Reading an antibody interface with a putative pterin-4-alpha-carbinolamine dehydratase

The target is a putative bacterial pterin-4-alpha-carbinolamine dehydratase: MSKTLSDTDLTTALADLTGWAQDGRAIHRSFKFADFPAAWGFMTRVALMAEKADHHPDWSNSYNRVEVALTSHDAGGVTERDIALAKKINAALES

The starting binder is an antibody Fv: VH: EVQLVQSGAEVKKPGSSVKVSCKASGGIFRDYTISWVRQAPGQGLEWMGVIILINGRTDYAQKFQGRVTITADESTSTAYMELSSLRSEDTAVYYCARDPAVTTDDPVTYWGQGTLVTVSS VL: NFMLTQPHSVSESPGKTVTISCTRSSGSIGLFIVQWYQQRPGSAPTTVIYRGSERPSGVPDRFSGSIDSSSNSASLTISGLKTEDEADYYCQSSGNIPDAWVFGGGTKLTVL

Modelled complex:
Amino acid sequence: MSKTLSDTDLTTALADLTGWAQDGRAIHRSFKFADFPAAWGFMTRVALMAEKADHHPDWSNSYNRVEVALTSHDAGGVTERDIALAKKINAALES
Amino acid sequence: EVQLVQSGAEVKKPGSSVKVSCKASGGIFRDYTISWVRQAPGQGLEWMGVIILINGRTDYAQKFQGRVTITADESTSTAYMELSSLRSEDTAVYYCARDPAVTTDDPVTYWGQGTLVTVSS
Amino acid sequence: NFMLTQPHSVSESPGKTVTISCTRSSGSIGLFIVQWYQQRPGSAPTTVIYRGSERPSGVPDRFSGSIDSSSNSASLTISGLKTEDEADYYCQSSGNIPDAWVFGGGTKLTVL
């Protein structure tokens, strides 16, 4: 079981996570894609990463937009698991 | 009919602030974003920041972070850009531009006519 | 962050075809919206291509936009060139932050 990051450690982690910001007890990033197929393809890739990590986002999609929130509900906040998945999500945008 | 009408030209002294308005008509105001873009004489287009009207969230280019504030008033369908601590390098034409935030009937990006801001001592 | 690179200038004769490129430095260009703007001297920009390849009402069908994934670039093609097409052309896209825009450096089109 991962522990929640301290305020200092979270600030440090977010400095290297392009597009992610703290949102209460979660980290959040918004995405805007060319169209729905691009957004859905991105979500499909993230879904496979999430399943492999056994760590799943709270997220929504509207046409070409995707909202992703990461938190560890069992820990009541952001853990290293959330940071690790956010890094993989960002890496998926780099071809 | 979509129109973005901006406030008139301004002459400012270094160290002061300027606030440019952009009244948008056509469509539902909150369904859009309003971006602010400037163009120094003889130069290209430079994005300054955006307001997402449905939730009021703003994002600013790093270069302008701390000097630019973008706001909006839904009751008048008007967005504002305020740039503080003006320098001579801020002399430019300032444009507003409207882009969809959600699915809309008109997804085209429309531009205001531009507002010349001259910063001179 | 990423850059969009355009040629500084292009020229061509009336009636001919010109293509203006817009190359993205990182991230797949086809994953994001690409738009093209025309700016005549002394005027505000106007949209000639939105969402990669769509034309606003009133823009002639001789303007077309395309994406080439292999070169990670977008192109604006103007066929049947007219002297009124002489203008600066900018590509624009987004990426890391939604609704945060990145412009290409602009291309001056001269119609000789």

The site joins target strand residues R29 to K32 and R65 with loop residues, including T18, F33, A34 and Y63, and the end of the chain from A92 to S95. Binder residues are marked VH or VL and numbered sequentially along each chain, not by an antibody scheme. All structures and binding outcomes here are computed predictions, not measurements.

At the start, VH D99 forms a salt bridge with target K32, and VL D99 pairs with both K32 and R65. VH A101, VL L31 and VL N96 make backbone hydrogen bonds, while VL I33, N96 and P98 supply packing. Each variant is made from the running best, initially this design, and compared with it.

True or false: VL L31V would boost affinity for the target? False; predicted affinity drops steeply. The leucine, in CDR-L1, shares a backbone hydrogen bond with target A34, but with valine the model cannot place the binder reliably. Valine has the same backbone groups, so its shorter, beta-branched side chain is the likely trouble.

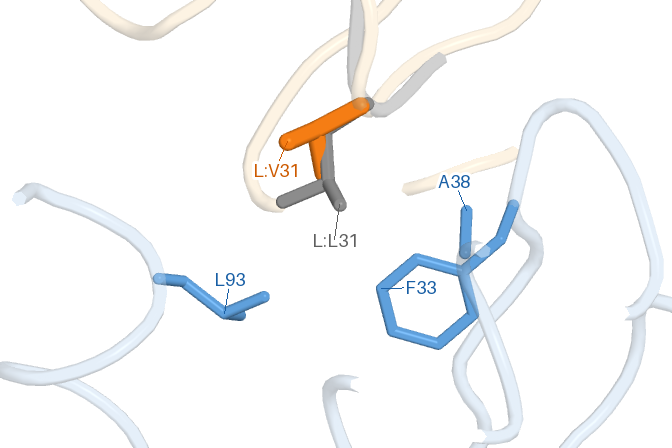
VL L31V beside target F33, A38 and L93, with the old side chain gray, the new one orange and target residues blue. These views use one predicted model apiece and draw its polar contacts as dashes; the text counts only contacts that most of the models share.

If we make VL F32V, do we lose affinity? No, predicted affinity is about the same. Both side chains at this CDR-L1 position only graze target K32, F33 and A34, so the ring probably contributes little. Backbone hydrogen bonds appear from VL G27 to target E94 and from VL S28 to target L93 without a clear benefit, and the phenylalanine stays.

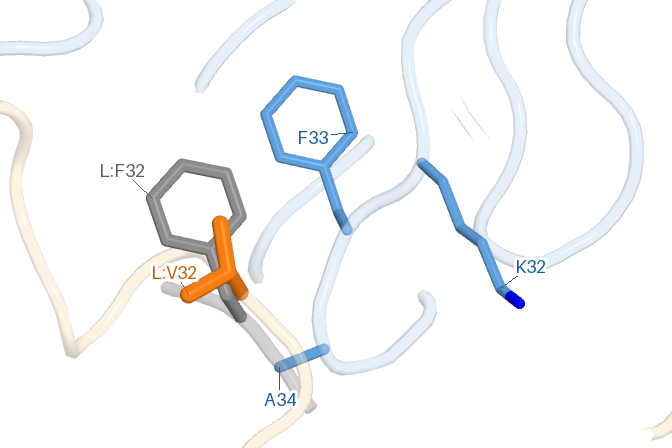
VL F32V with target K32, F33 and A34.

Suppose someone swaps in VH T103L. Is that an upgrade for binding? No, the prediction is more of a wash. In CDR-H3, the threonine just brushes target Y63, whereas leucine rests against it. Added contact need not mean a better design, and the edit is not kept.

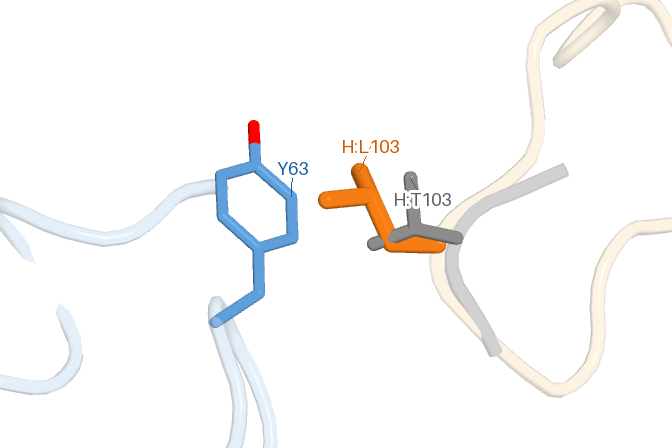
VH T103L with target Y63.

Can you tell whether VH D99T improves or worsens binding? It worsens predicted binding. This CDR-H3 aspartate pairs with target K32, while neutral threonine finds no lasting partner. VH T103 now settles against target Y63, but that apparently cannot repay the lost charge pair.

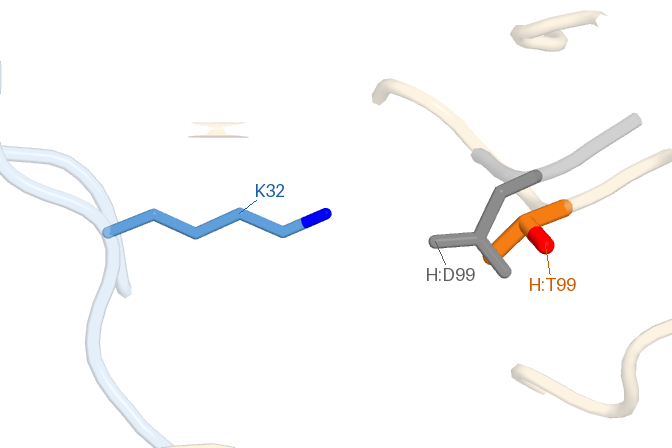
VH D99T with target K32.

If we introduce VL L31I, should we expect the binder to improve? No, expect a large decline. Where leucine bonds to the backbone of target A34, isoleucine leaves no dependable bound arrangement. The two are the same size, which points to shape: like valine, isoleucine branches next to the backbone and may disturb how the loop sits.

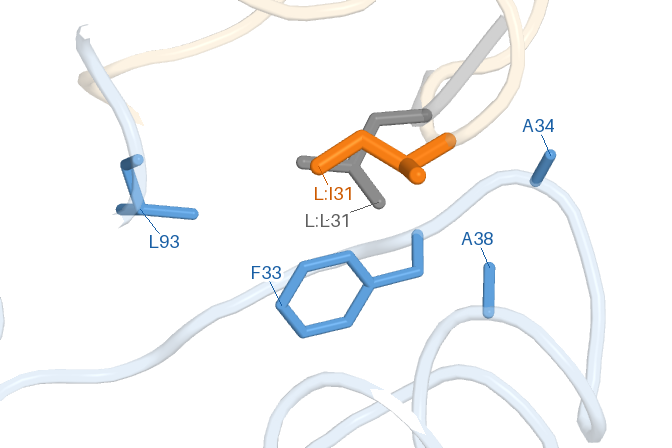
VL L31I with target F33, A34, A38 and L93.

Is VL G30M expected to enhance or reduce affinity? It is expected to reduce it. Glycine and methionine both make only glancing contact with target A34, so the contacts do not explain the loss. CDR-L1 may need the backbone freedom of glycine here.

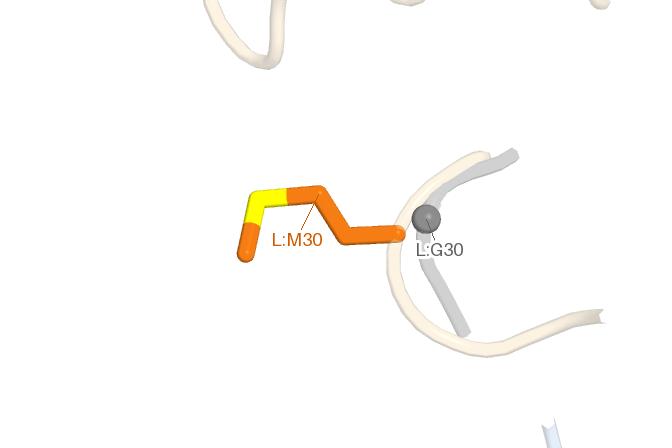
VL G30M, with no target residue near enough to be drawn.

True or false: VL D99S would raise affinity? False; predicted affinity goes far down. The CDR-L3 aspartate bridges target K32 and R65, and with serine the modelled complex becomes uncertain. A short, neutral side chain presumably cannot hold these two positive charges.

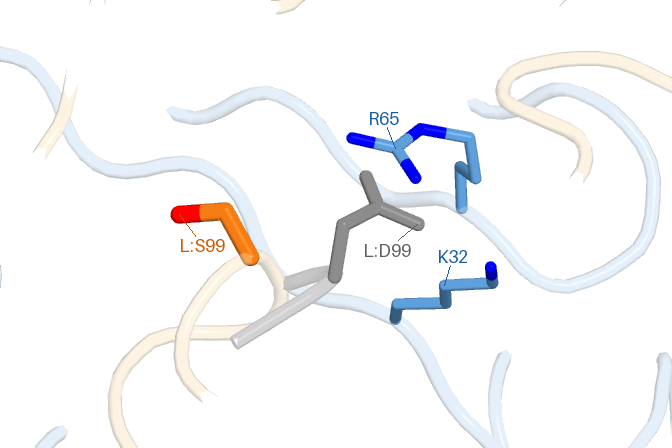
VL D99S with target K32 and R65.

If we make VL D99N, do we lose affinity? Yes, computed affinity falls sharply. The salt bridges to target K32 and R65 give way to a faint touch on K32. Asparagine nearly matches aspartate in size and shape, so the negative charge is probably what matters. The starting design remains the running best.

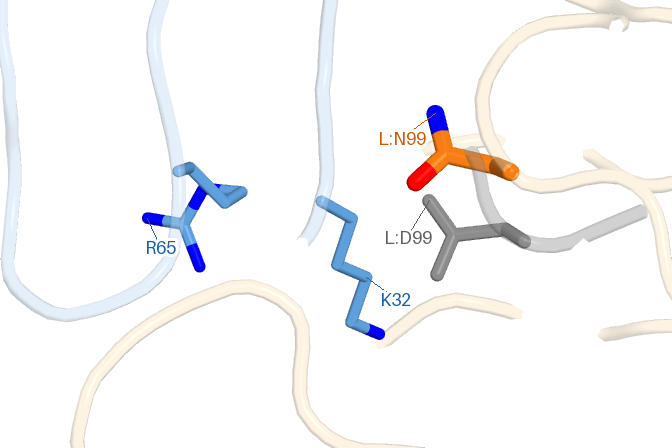
VL D99N with target K32 and R65.

Suppose someone swaps in VH A101Y. Is that an upgrade for binding? Yes, a predicted upgrade. The CDR-H3 alanine holds target R65 through a backbone hydrogen bond, and tyrosine keeps that bond while also lying against the arginine. Aromatic rings suit the long chain and flat tip of arginine, which may explain the gain. This variant becomes the running best.

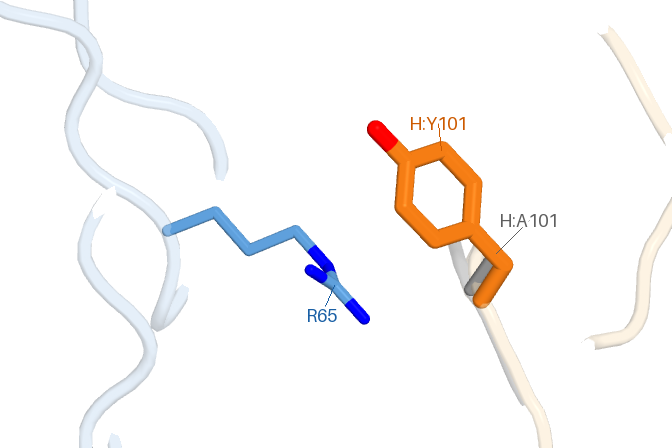
VH A101Y with target R65.

Can you tell whether VH Y101N improves or worsens binding? Neither; it looks neutral in the prediction. Asparagine makes a hydrogen bond to target R65 in place of tyrosine's backbone bond and packing, and the bonds from VL G27 and S28 to target E94 and L93 appear again. These polar contacts may offset the missing ring. Tyrosine is retained.

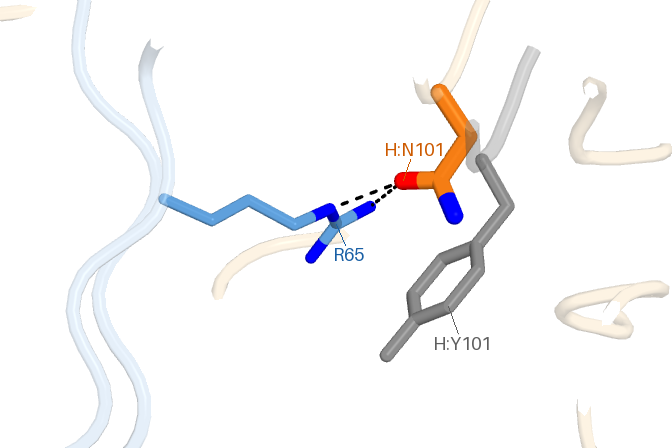
VH Y101N with target R65.

If we introduce VH T103P, should we expect the binder to improve? Yes, improvement is expected. In the running best, the threonine has no consistent contact, whereas proline sits against target Y63, and VL G27 and S28 gain their bonds to target E94 and L93. Both kinds of contact also occur in neutral variants, including the Y63 packing of leucine at this position, so proline's stiffening of CDR-H3 may be the difference. The edit is carried forward with VH A101Y.

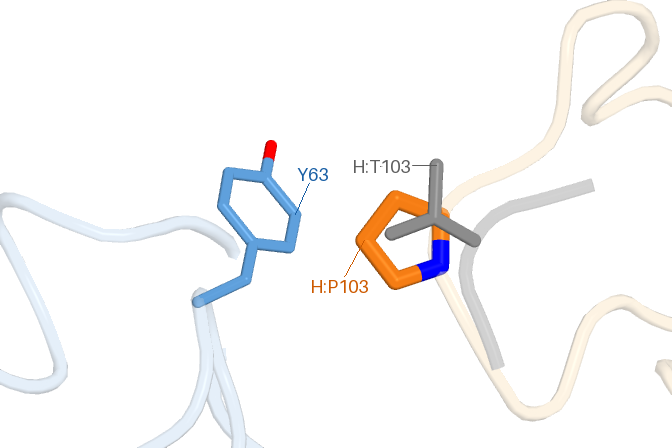
VH T103P with target Y63.

Is VL I33L expected to enhance or reduce affinity? A reduction is expected. Either side chain packs against target A34, but with leucine the bonds from VL G27 and S28 to target E94 and L93 disappear. Moving the branch point may shift the rest of CDR-L1, and isoleucine stays.

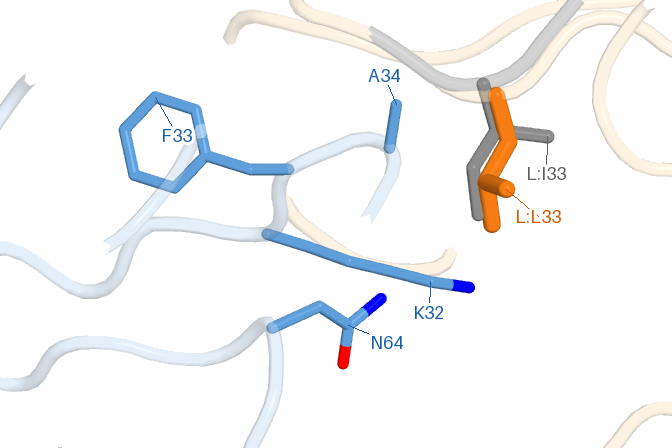
VL I33L with target K32, F33, A34 and N64.

True or false: VL S28I would boost affinity? True, predicted affinity goes up. Isoleucine preserves serine's backbone hydrogen bond with target L93 and adds packing against L93, E94 and S95. The larger, nonpolar side chain probably lets CDR-L1 cover more of the target's chain end. This edit joins the running best.

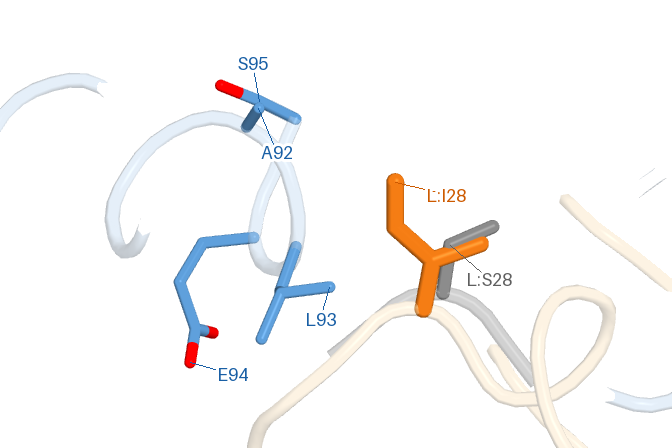
VL S28I with target A92, L93, E94 and S95.

If we make VH Y101E, do we lose affinity? Yes, modelled affinity falls. Glutamate trades tyrosine's packing and backbone bond for a salt bridge with target R65, and VL R51 gains a hydrogen bond to target Y63. However, VH D99 loses its bridge to target K32. Another acid may unsettle a region where two binder aspartates already serve the positive charges.

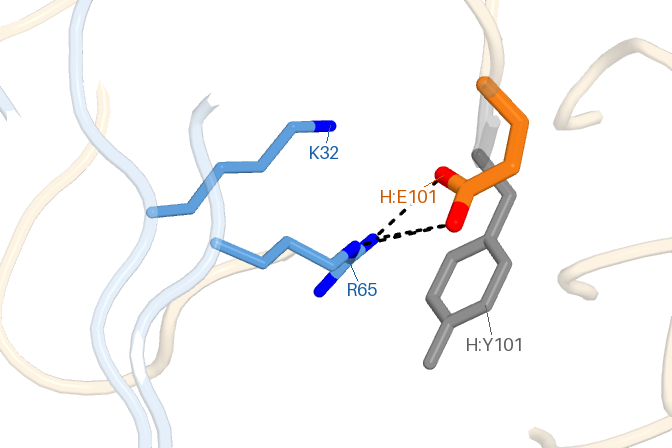
VH Y101E with target K32 and R65.

Suppose someone swaps in VH Y101D. Is that an upgrade for binding? No, a predicted downgrade. The shorter acid also replaces tyrosine's contacts with a salt bridge to target R65, and again VH D99 lets go of target K32. The same result at two lengths suggests that charge, more than reach, is the problem.

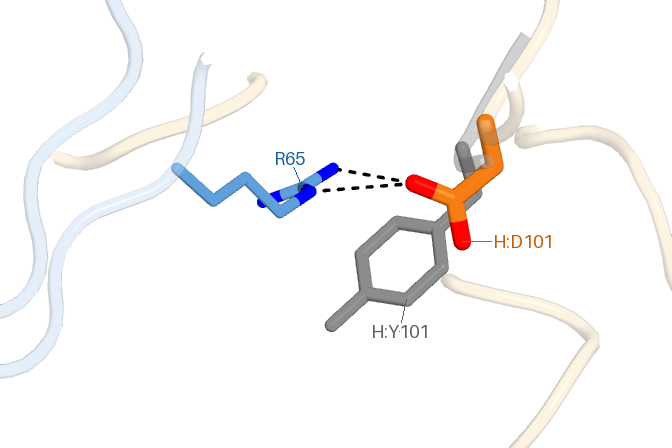
VH Y101D with target R65.

Can you tell whether VL I33F improves or worsens binding? It greatly worsens predicted binding. Isoleucine lies against target A34, while phenylalanine presses on K32 as well. That alone does not explain so large a loss, though the ring might crowd the lysine that both binder aspartates engage.

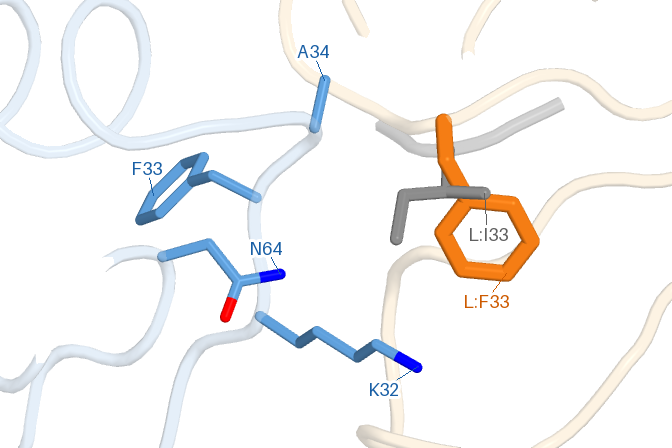
VL I33F with target K32, F33, A34 and N64.

The best design overall carries VH A101Y, VH T103P and VL S28I, ranks far above the start and has a confidently predicted interface: VH: EVQLVQSGAEVKKPGSSVKVSCKASGGIFRDYTISWVRQAPGQGLEWMGVIILINGRTDYAQKFQGRVTITADESTSTAYMELSSLRSEDTAVYYCARDPYVPTDDPVTYWGQGTLVTVSS VL: NFMLTQPHSVSESPGKTVTISCTRSSGIIGLFIVQWYQQRPGSAPTTVIYRGSERPSGVPDRFSGSIDSSSNSASLTISGLKTEDEADYYCQSSGNIPDAWVFGGGTKLTVL

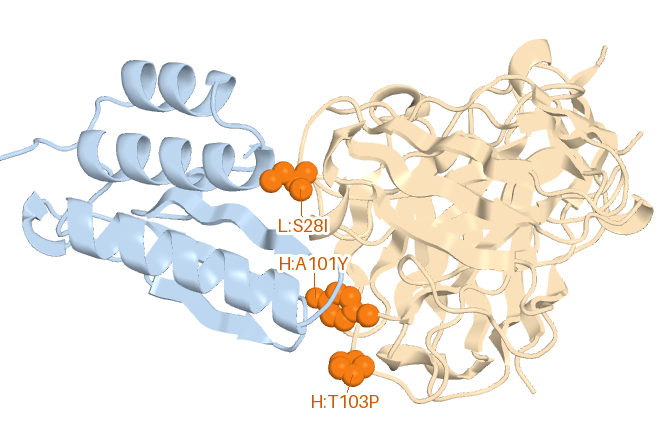
The final complex, with the target pale blue, the binder pale orange and the side chains changed by VH A101Y, VH T103P and VL S28I as orange spheres.

So what does this target want from a binder? The predictions favor aspartate at VL 99, facing target K32 and R65, and at VH 99, facing K32. Nearby, they favor an uncharged partner for target R65 at VH 101, with tyrosine and asparagine about equal, and proline at VH 103 against target Y63. VL N96 and P98 also pack against the target, but no variant tests them.

In CDR-L1, the predictions favor particular shapes: leucine at VL 31, which in the final design lies against target F33 and L93 and bonds to the backbone of A34; isoleucine at VL 33, against A34; isoleucine at VL 28, against L93 to S95; and glycine over methionine at VL 30. VL 32 tolerates valine. The changes to avoid are neutralizing either aspartate, adding an acid at VH 101, putting a beta-branched residue at VL 31, and placing leucine or phenylalanine at VL 33.